A tryptophan sits on a strand at this binding site, close to a helix rich in alanine. The target is a response regulator from Bifidobacterium, possibly just one domain of it, and the binder is a nanobody. No binder here has been made or tested, so every structure and binding effect is a prediction.

Target: MGGNEPETANVIRIGVLDNDPFALDAMCAMIAAMSRDLRIVWSTGSPAVAIEHCHNAHTRPDVLVLDMALGGITGADVCRRIRRRTSEVGIVCVTSYSTDVYRAEAIAAGAQGLLAKE

Starting nanobody: QVQLVESGGGSVQAGGSLRLSCAASGRTSGIRFMAWFRQAPGKERENVAVILLGTGTAYYAESVKGRFTISRDNAKNTVYLQMNSLKPEDTAVYYCAAYAVDYLGGGDRGWHEYWGQGTQVTVSS

Structure prediction before any mutation:
């Protein structure tokens, strides 16, 4: 018995981007815990890989959850790169910092929202 | 492919304890974290606890925090849920879930989830 039996309707496909490998696993665990209806289809530490997934119809998730602090590139930059070619993915940014500080930047870059990590 | 088998369910009076086990078999090396969910009659399946297999870090639903403990035995590919101070509200079918990665190269990871068949927990009076 592998995978979900017959209850695949209403599954929301989630992609996750965070360049910290420990934070990536923790974020995936928290997303899976939020609802059985959320399914992580990929995770990556690479902004370039996440952008490519979002631009490819076969790997595009319904929602991309991404960290705002990605080292040498910001989550807002990733949002802008994705939005240059597609609006067919929802984007939710997350941060360990104050959401008020980053919310306007995230929305201006094409995200649908910004949440605190905890 | 991963198979999950839950055990340890049963009936107990309020205030009692039970310990659930979930044994994983098959291609278990890719499992990154495991979880317990529960589903009471007429309700949606909800998360109870999650454990990261690499670090042992655990997260709990607020309704069970302080009463339930999730733990792992990596040598046996098994996770446990110790349930203390049980309440009638804990009555449900408890399901084990495992979340595994396929490594696609360059830090890219595909994910799969696996579910057990469930074990009944009934807490009376």
């Amino acid at each position: 018995m592998g995978g979900n039996e017959p209850e695949t309707a209403n599954v929301i496909r989630i992609g996750v981007l965070d360049n910290d490998p420990f934070a990536l696993d923790a974020m995936c665990a928290m997303i899976a815990a939020m609802s059985r209806d959320l399914r992580i289809v990929w995770s990556t530490g690479s902004p370039a890989v996440a952008i490519e997934h979002c631009h490819n119809a076969h790997t595009r998730p319904d929602v991309l959850v991404l960290d705002m602090a990605l080292g040498g590139i910001t989550g807002a930059d990733v949002c802008r790169r994705i939005r240059r070619r597609t609006s067919e993915v929802g984007i939710v940014c997350v941060t360990s910092y104050s959401t008020d500080v980053y919310r306007a930047e995230a929305i201006a870059a094409g995200a649908q929202g910004l949440l605190a990590k905890e | 492919q991963v198979q999950l088998v839950e055990s340890g369910g049963g009936s107990v009076q309020a205030g009692g304890s039970l310990r659930l086990s979930c044994a994983a078999s098959g291609r278990t090396s890719g499992i990154r974290f495991m979880a317990w969910f529960r589903q009471a009659p007429g309700k949606e399946r909800e998360n109870v606890a999650v454990i990261l297999l690499g670090t042992g870090t655990a997260y709990y639903a607020e309704s069970v925090k302080g009463r339930f403990t999730i733990s792992r035995d990596n040598a046996k590919n098994t996770v446990y849920l110790q349930m203390n101070s049980l309440k009638p509200e804990d009555t449900a079918v408890y399901y084990c879930a495992a979340y595994a990665v396929d490594y696609l190269g360059g830090g890219d990871r595909g994910w799969h989830e696996y579910w057990g068949q469930g074990t009944q927990v009934t807490v009376s009076s």

Numbering runs sequentially along each chain, not by an antibody scheme. At the start, the binder's Phe33, in CDR1, rests on the target helix, while its CDR3 reaches the strand bearing target Trp42. Each candidate carries one or two swaps in the binder and is compared with the template, the best design so far.

The first candidate changes glutamate 113 to glycine, and predicted binding goes down sharply. In the template, this CDR3 glutamate forms a salt bridge with target Arg39. With glycine, the model finds no dependable placement for the binder. Losing the charge may matter, as may the extra flexibility that glycine gives a loop.

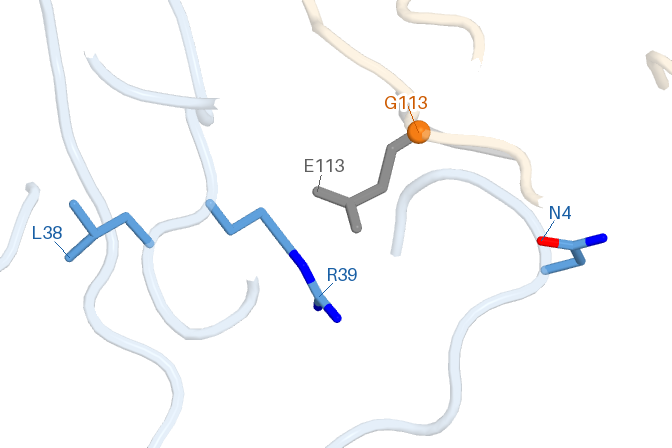
Glutamate 113 to glycine beside target Asn4, Leu38 and Arg39, with the old side chain in gray, the new in orange and target residues in blue. These views use one predicted model apiece and draw its polar contacts as dashes; the text goes by what most predictions agree on, which may be fewer bonds.

The pair arginine 32 to leucine and phenylalanine 33 to leucine is predicted to underperform the template by far. These CDR1 residues face the helix: Arg32 pairs with target Asp25, and Phe33 covers target Cys28, Ala29 and Ala32. The swaps remove both a charge and a broad ring, and no reliable complex emerges. Their effects cannot be separated here.

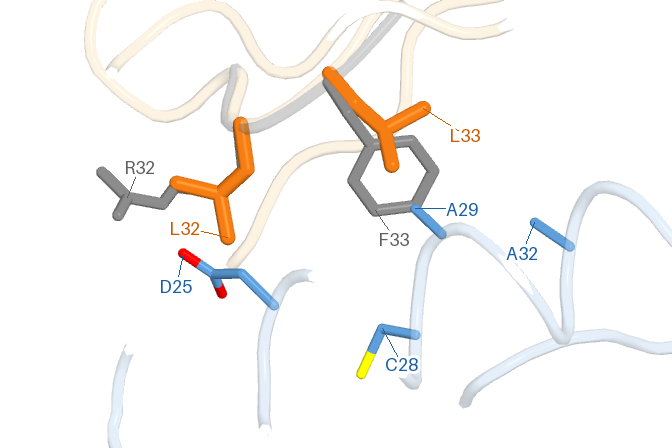
Arginine 32 to leucine and phenylalanine 33 to leucine, laid onto the template's pose near target Asp25, Cys28, Ala29 and Ala32.

For glycine 30 to serine, predicted binding is higher. Neither residue at this CDR1 position touches the target consistently. Elsewhere, binder Arg109 gains a hydrogen bond to target Ser43, while binder Arg32 loses its salt bridge to target Asp25. Serine may help indirectly by restricting the loop's motion. This candidate becomes the template.

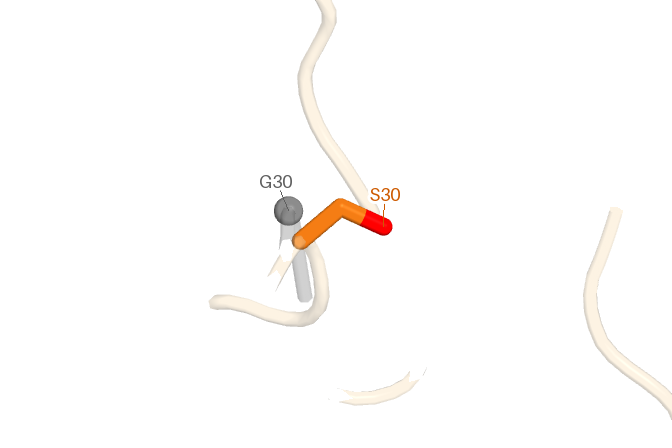
Glycine 30 to serine, with no target residue close enough to be drawn.

Tryptophan 111 to proline probably brings a large loss in affinity, according to the model. The CDR3 tryptophan lies against target Cys28, Ile40, Trp42 and Ser43, with a hydrogen bond to Ser43 and a backbone one to Val41. Proline, small and lacking a backbone NH, keeps only the contact with Ile40. The binder shifts: its Thr55 meets target Phe22 and its Gly110 bonds to the backbone of target Val41, but its Val50 leaves target Ala33 and its Asp108 loses contacts with target Val49 and His53. With these neighbors, proline apparently cannot make up for the lost ring.

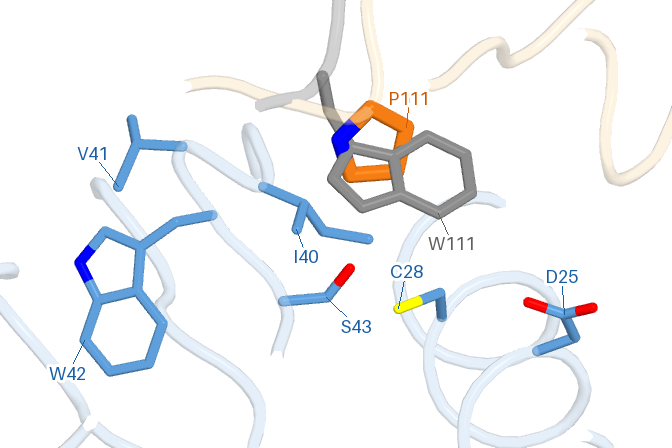
Tryptophan 111 to proline among target Cys28, Ile40, Val41, Trp42 and Ser43.

Following arginine 32 to tryptophan and arginine 109 to asparagine, the complex shows severely impaired binding in the prediction. Arg32 only grazes target Asp25 in this template, whereas Arg109, in CDR3, forms a salt bridge with it and holds target Ser43 through hydrogen bonds, one between backbones. The candidate has no trustworthy pose. Short, neutral asparagine cannot supply that salt bridge, but the bulky tryptophan may also contribute.

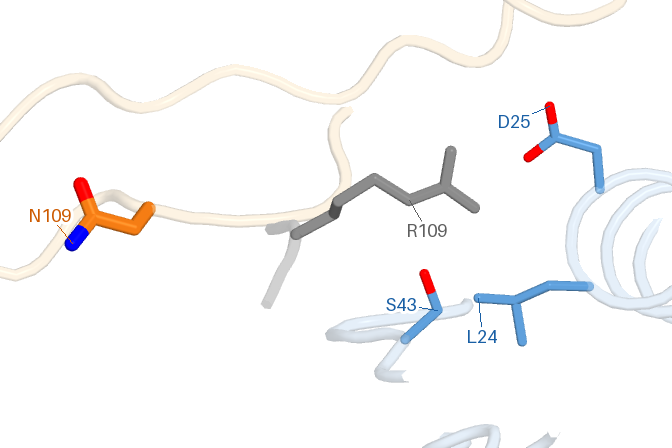
Arginine 109 to asparagine, laid onto the template's pose near target Leu24, Asp25 and Ser43.

With phenylalanine 33 to tryptophan and tyrosine 114 to glutamate, predicted binding falls steeply. Phe33 ordinarily fits against the helix, and Tyr114, in CDR3, lies on target Gly2. The model cannot settle on an arrangement for this candidate. A larger ring could crowd the helix, and a new acid near the target's acidic N-terminal stretch could be unwelcome.

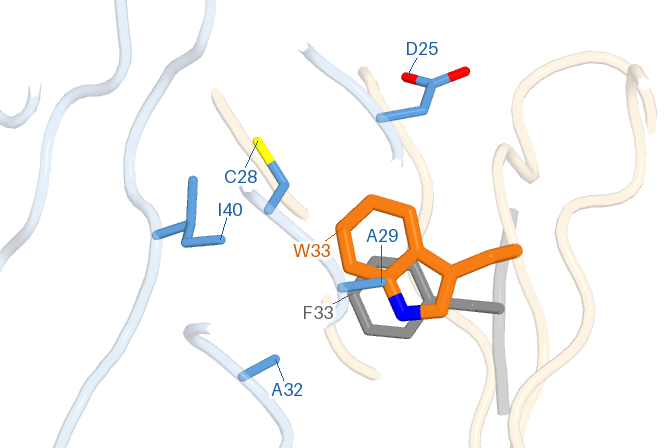
Phenylalanine 33 to tryptophan near target Asp25, Cys28, Ala29, Ala32 and Ile40.

Valine 50 to proline stands far below the template in computed binding. Both residues, at the start of CDR2, touch target Ala33. Binder Gly107 gains a backbone hydrogen bond with target Gly45, while binder Arg109 loses a hydrogen bond to target Ser43. These small changes hardly explain the loss; proline may strain the strand that supports CDR2.

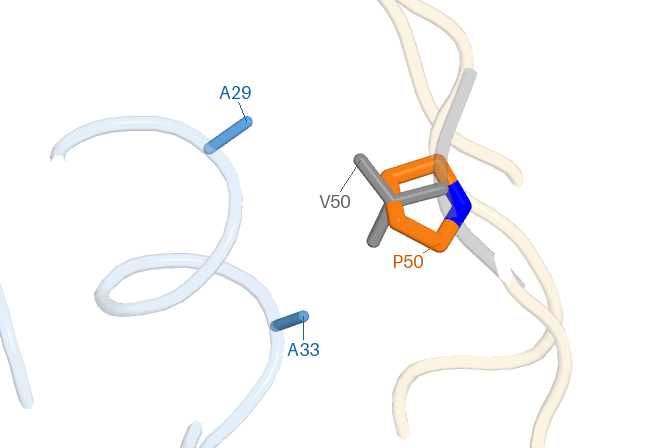
Valine 50 to proline beside target Ala29 and Ala33.

For aspartate 108 to asparagine with tyrosine 114 to arginine, expected binding is much lower. Asp108, in CDR3, nestles against target Val49 and His53 and hydrogen bonds to the histidine; asparagine only brushes them. Arg114 finds no lasting partner in place of target Gly2. Binder Arg109 also loses its salt bridge and a hydrogen bond, and binder Trp115 moves from target Arg36 to Asn4. Either swap could be unsettling CDR3.

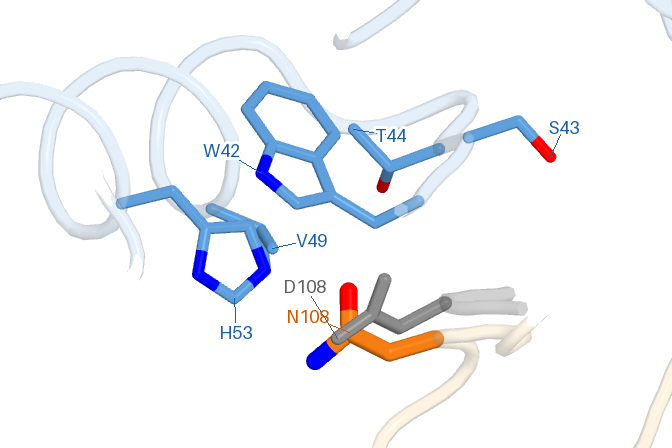
Aspartate 108 to asparagine near target Trp42, Ser43, Thr44, Val49 and His53.

The model's reading of arginine 32 to leucine with arginine 109 to methionine is a probable heavy loss in affinity. No credible complex is found. Methionine has much of arginine's length but no charge to offer target Asp25. Both candidates that remove these two arginines fare badly, suggesting that this acid needs a positive partner.

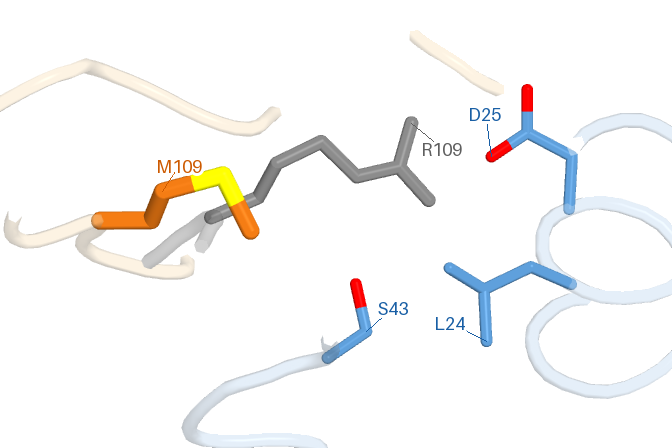
Arginine 109 to methionine, laid onto the template's pose near target Leu24, Asp25 and Ser43.

Following threonine 57 to isoleucine, modelled binding is impaired. Neither side chain at this CDR2 position makes a stable contact with the target, and binder Arg32 even regains its salt bridge to target Asp25. The contacts do not explain the decline.

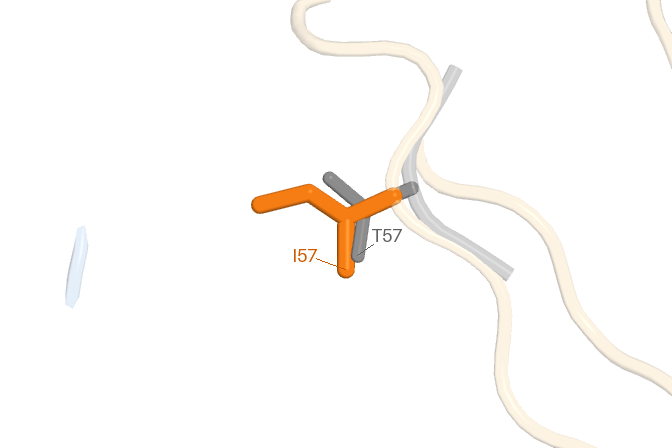
Threonine 57 to isoleucine, with no target residue near enough to be drawn.

With phenylalanine 33 to leucine alone, predicted binding drops a long way. Leucine keeps target Ala29 but loses Cys28 and Ala32. Binder Leu52 and Tyr59 pick up helix contacts, while binder Arg109 loses a hydrogen bond to target Ser43 and binder Trp115 leaves target Arg36. Small helix side chains leave a shallow surface, which a flat ring seems to cover better than a branched chain.

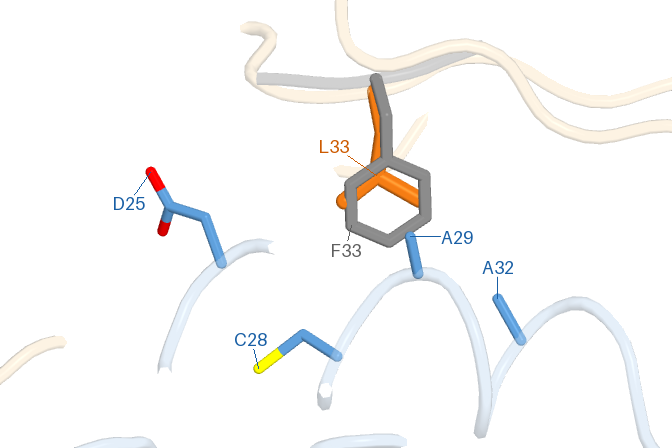
Phenylalanine 33 to leucine against target Asp25, Cys28, Ala29 and Ala32.

Phenylalanine 33 to tryptophan alone is computed to trail the template by a wide margin. The three helix contacts of Phe33 give way to no convincing pose, so this swap needs no help from Glu114 to do harm. Taken with leucine, it suggests a close fit in which both size and shape count.

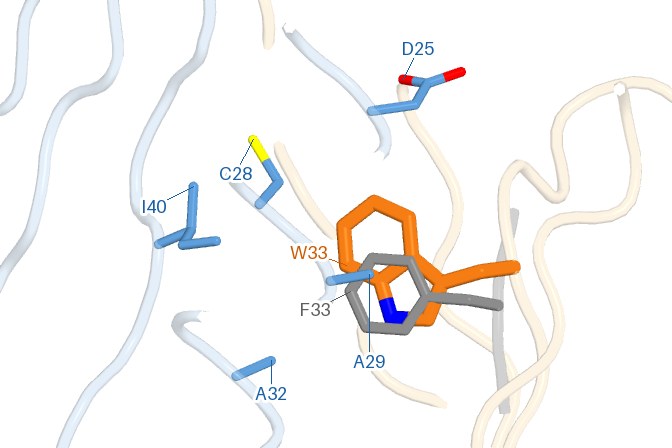
Phenylalanine 33 to tryptophan beside target Cys28, Ala29, Ala32 and Ile40.

For leucine 52 to isoleucine with glutamate 113 to aspartate, predicted binding is far lower. Ile52, in CDR2, keeps target Ala26 and adds Ala29. Glu113 lies near the like charge of target Glu5 in this template, whereas Asp113 forms a salt bridge with target Arg39. Both changes look favorable locally, although binder Arg109 loses a hydrogen bond to target Ser43. The contacts leave so large a decline unexplained.

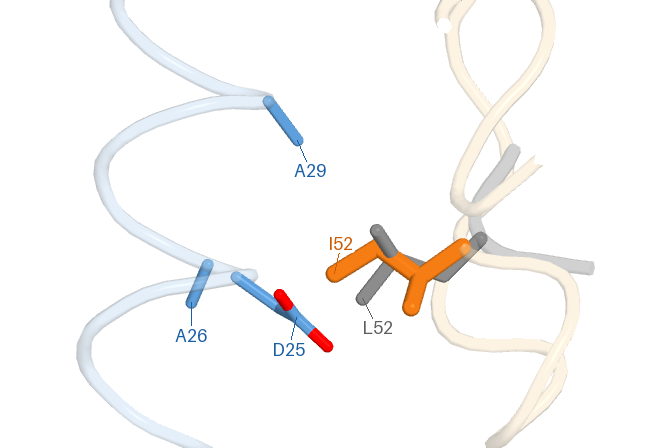
Leucine 52 to isoleucine near target Asp25, Ala26 and Ala29.

Arginine 32 to lysine with tyrosine 114 to tryptophan reads, in the model, as a likely loss in affinity. Lysine keeps the charge and the faint contact with target Asp25. Trp114 lies on target Gly3 and Asn4 instead of Gly2, while binder Leu52 adds target Asp25 and Ala29, and binder Trp115 adds target Pro6. The extra contacts bring no net benefit, and neither swap can be singled out.

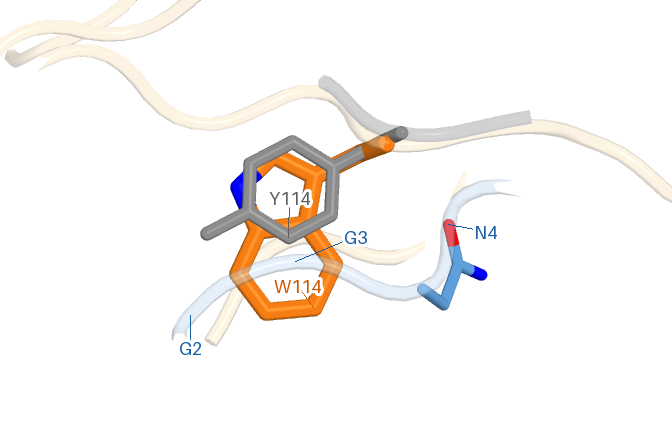
Tyrosine 114 to tryptophan beside target Gly2, Gly3 and Asn4.

Following glycine 110 to isoleucine and tryptophan 111 to proline, the complex shows improved binding in the prediction. Ile110, like the glycine, only skims target Val41 and Trp42. Pro111 gives up the tryptophan's hydrogen bonds and broad coverage but rests on target Ile40 and Val41. Binder Thr55 meets target Phe22, binder Arg109 settles against target Ser43, and binder Glu113 forms a salt bridge with target Arg36. Binder Arg45 moves away from that same arginine, easing a like-charge encounter, and binder Val50 leaves target Ala33.

Since proline alone fares badly on the same template, Ile110 makes the difference in this pairing, perhaps by shaping the loop around the proline. Isoleucine is never tried alone. Both swaps are kept.

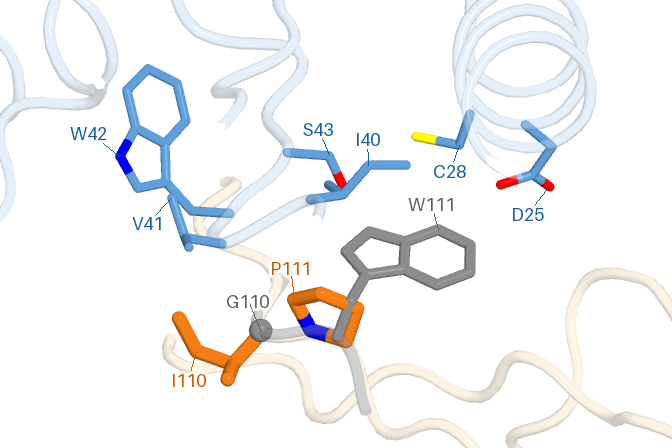
Glycine 110 to isoleucine and tryptophan 111 to proline near target Cys28, Ile40, Val41, Trp42 and Ser43.

This candidate is the best overall, carrying Ser30, Ile110 and Pro111. Its interface is modelled with confidence, and its predicted binding far exceeds that of the starting nanobody.

Final nanobody: QVQLVESGGGSVQAGGSLRLSCAASGRTSSIRFMAWFRQAPGKERENVAVILLGTGTAYYAESVKGRFTISRDNAKNTVYLQMNSLKPEDTAVYYCAAYAVDYLGGGDRIPHEYWGQGTQVTVSS

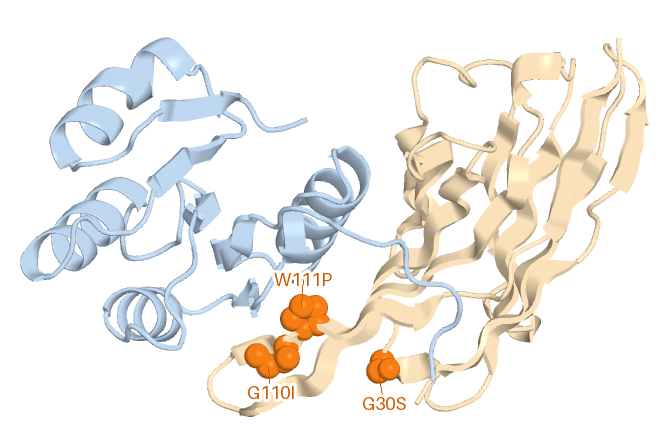
The whole final complex, with the target in pale blue, the binder in pale orange and side chains that differ from the start as orange spheres.

The predictions favor a binder that holds both the target's helix and its neighboring strand. The clearest preference is for phenylalanine at binder position 33, over target Cys28, Ala29 and Ala32. Paired swaps also point, less directly, to arginine at 109 for target Asp25 and Ser43, and aspartate at 108 for target Val49 and His53. Glutamate at 113 offers a partner to target Arg36, which binder Phe37, Tyr99 and Trp115 also contact. Serine is favored at 30, and isoleucine with proline at 110 and 111, probably for loop shape.

The predictions argue against leucine or tryptophan at 33, proline at 50, isoleucine at 57, glycine at 113, removing the arginines at 32 and 109 together, and placing proline at 111 while 110 remains glycine.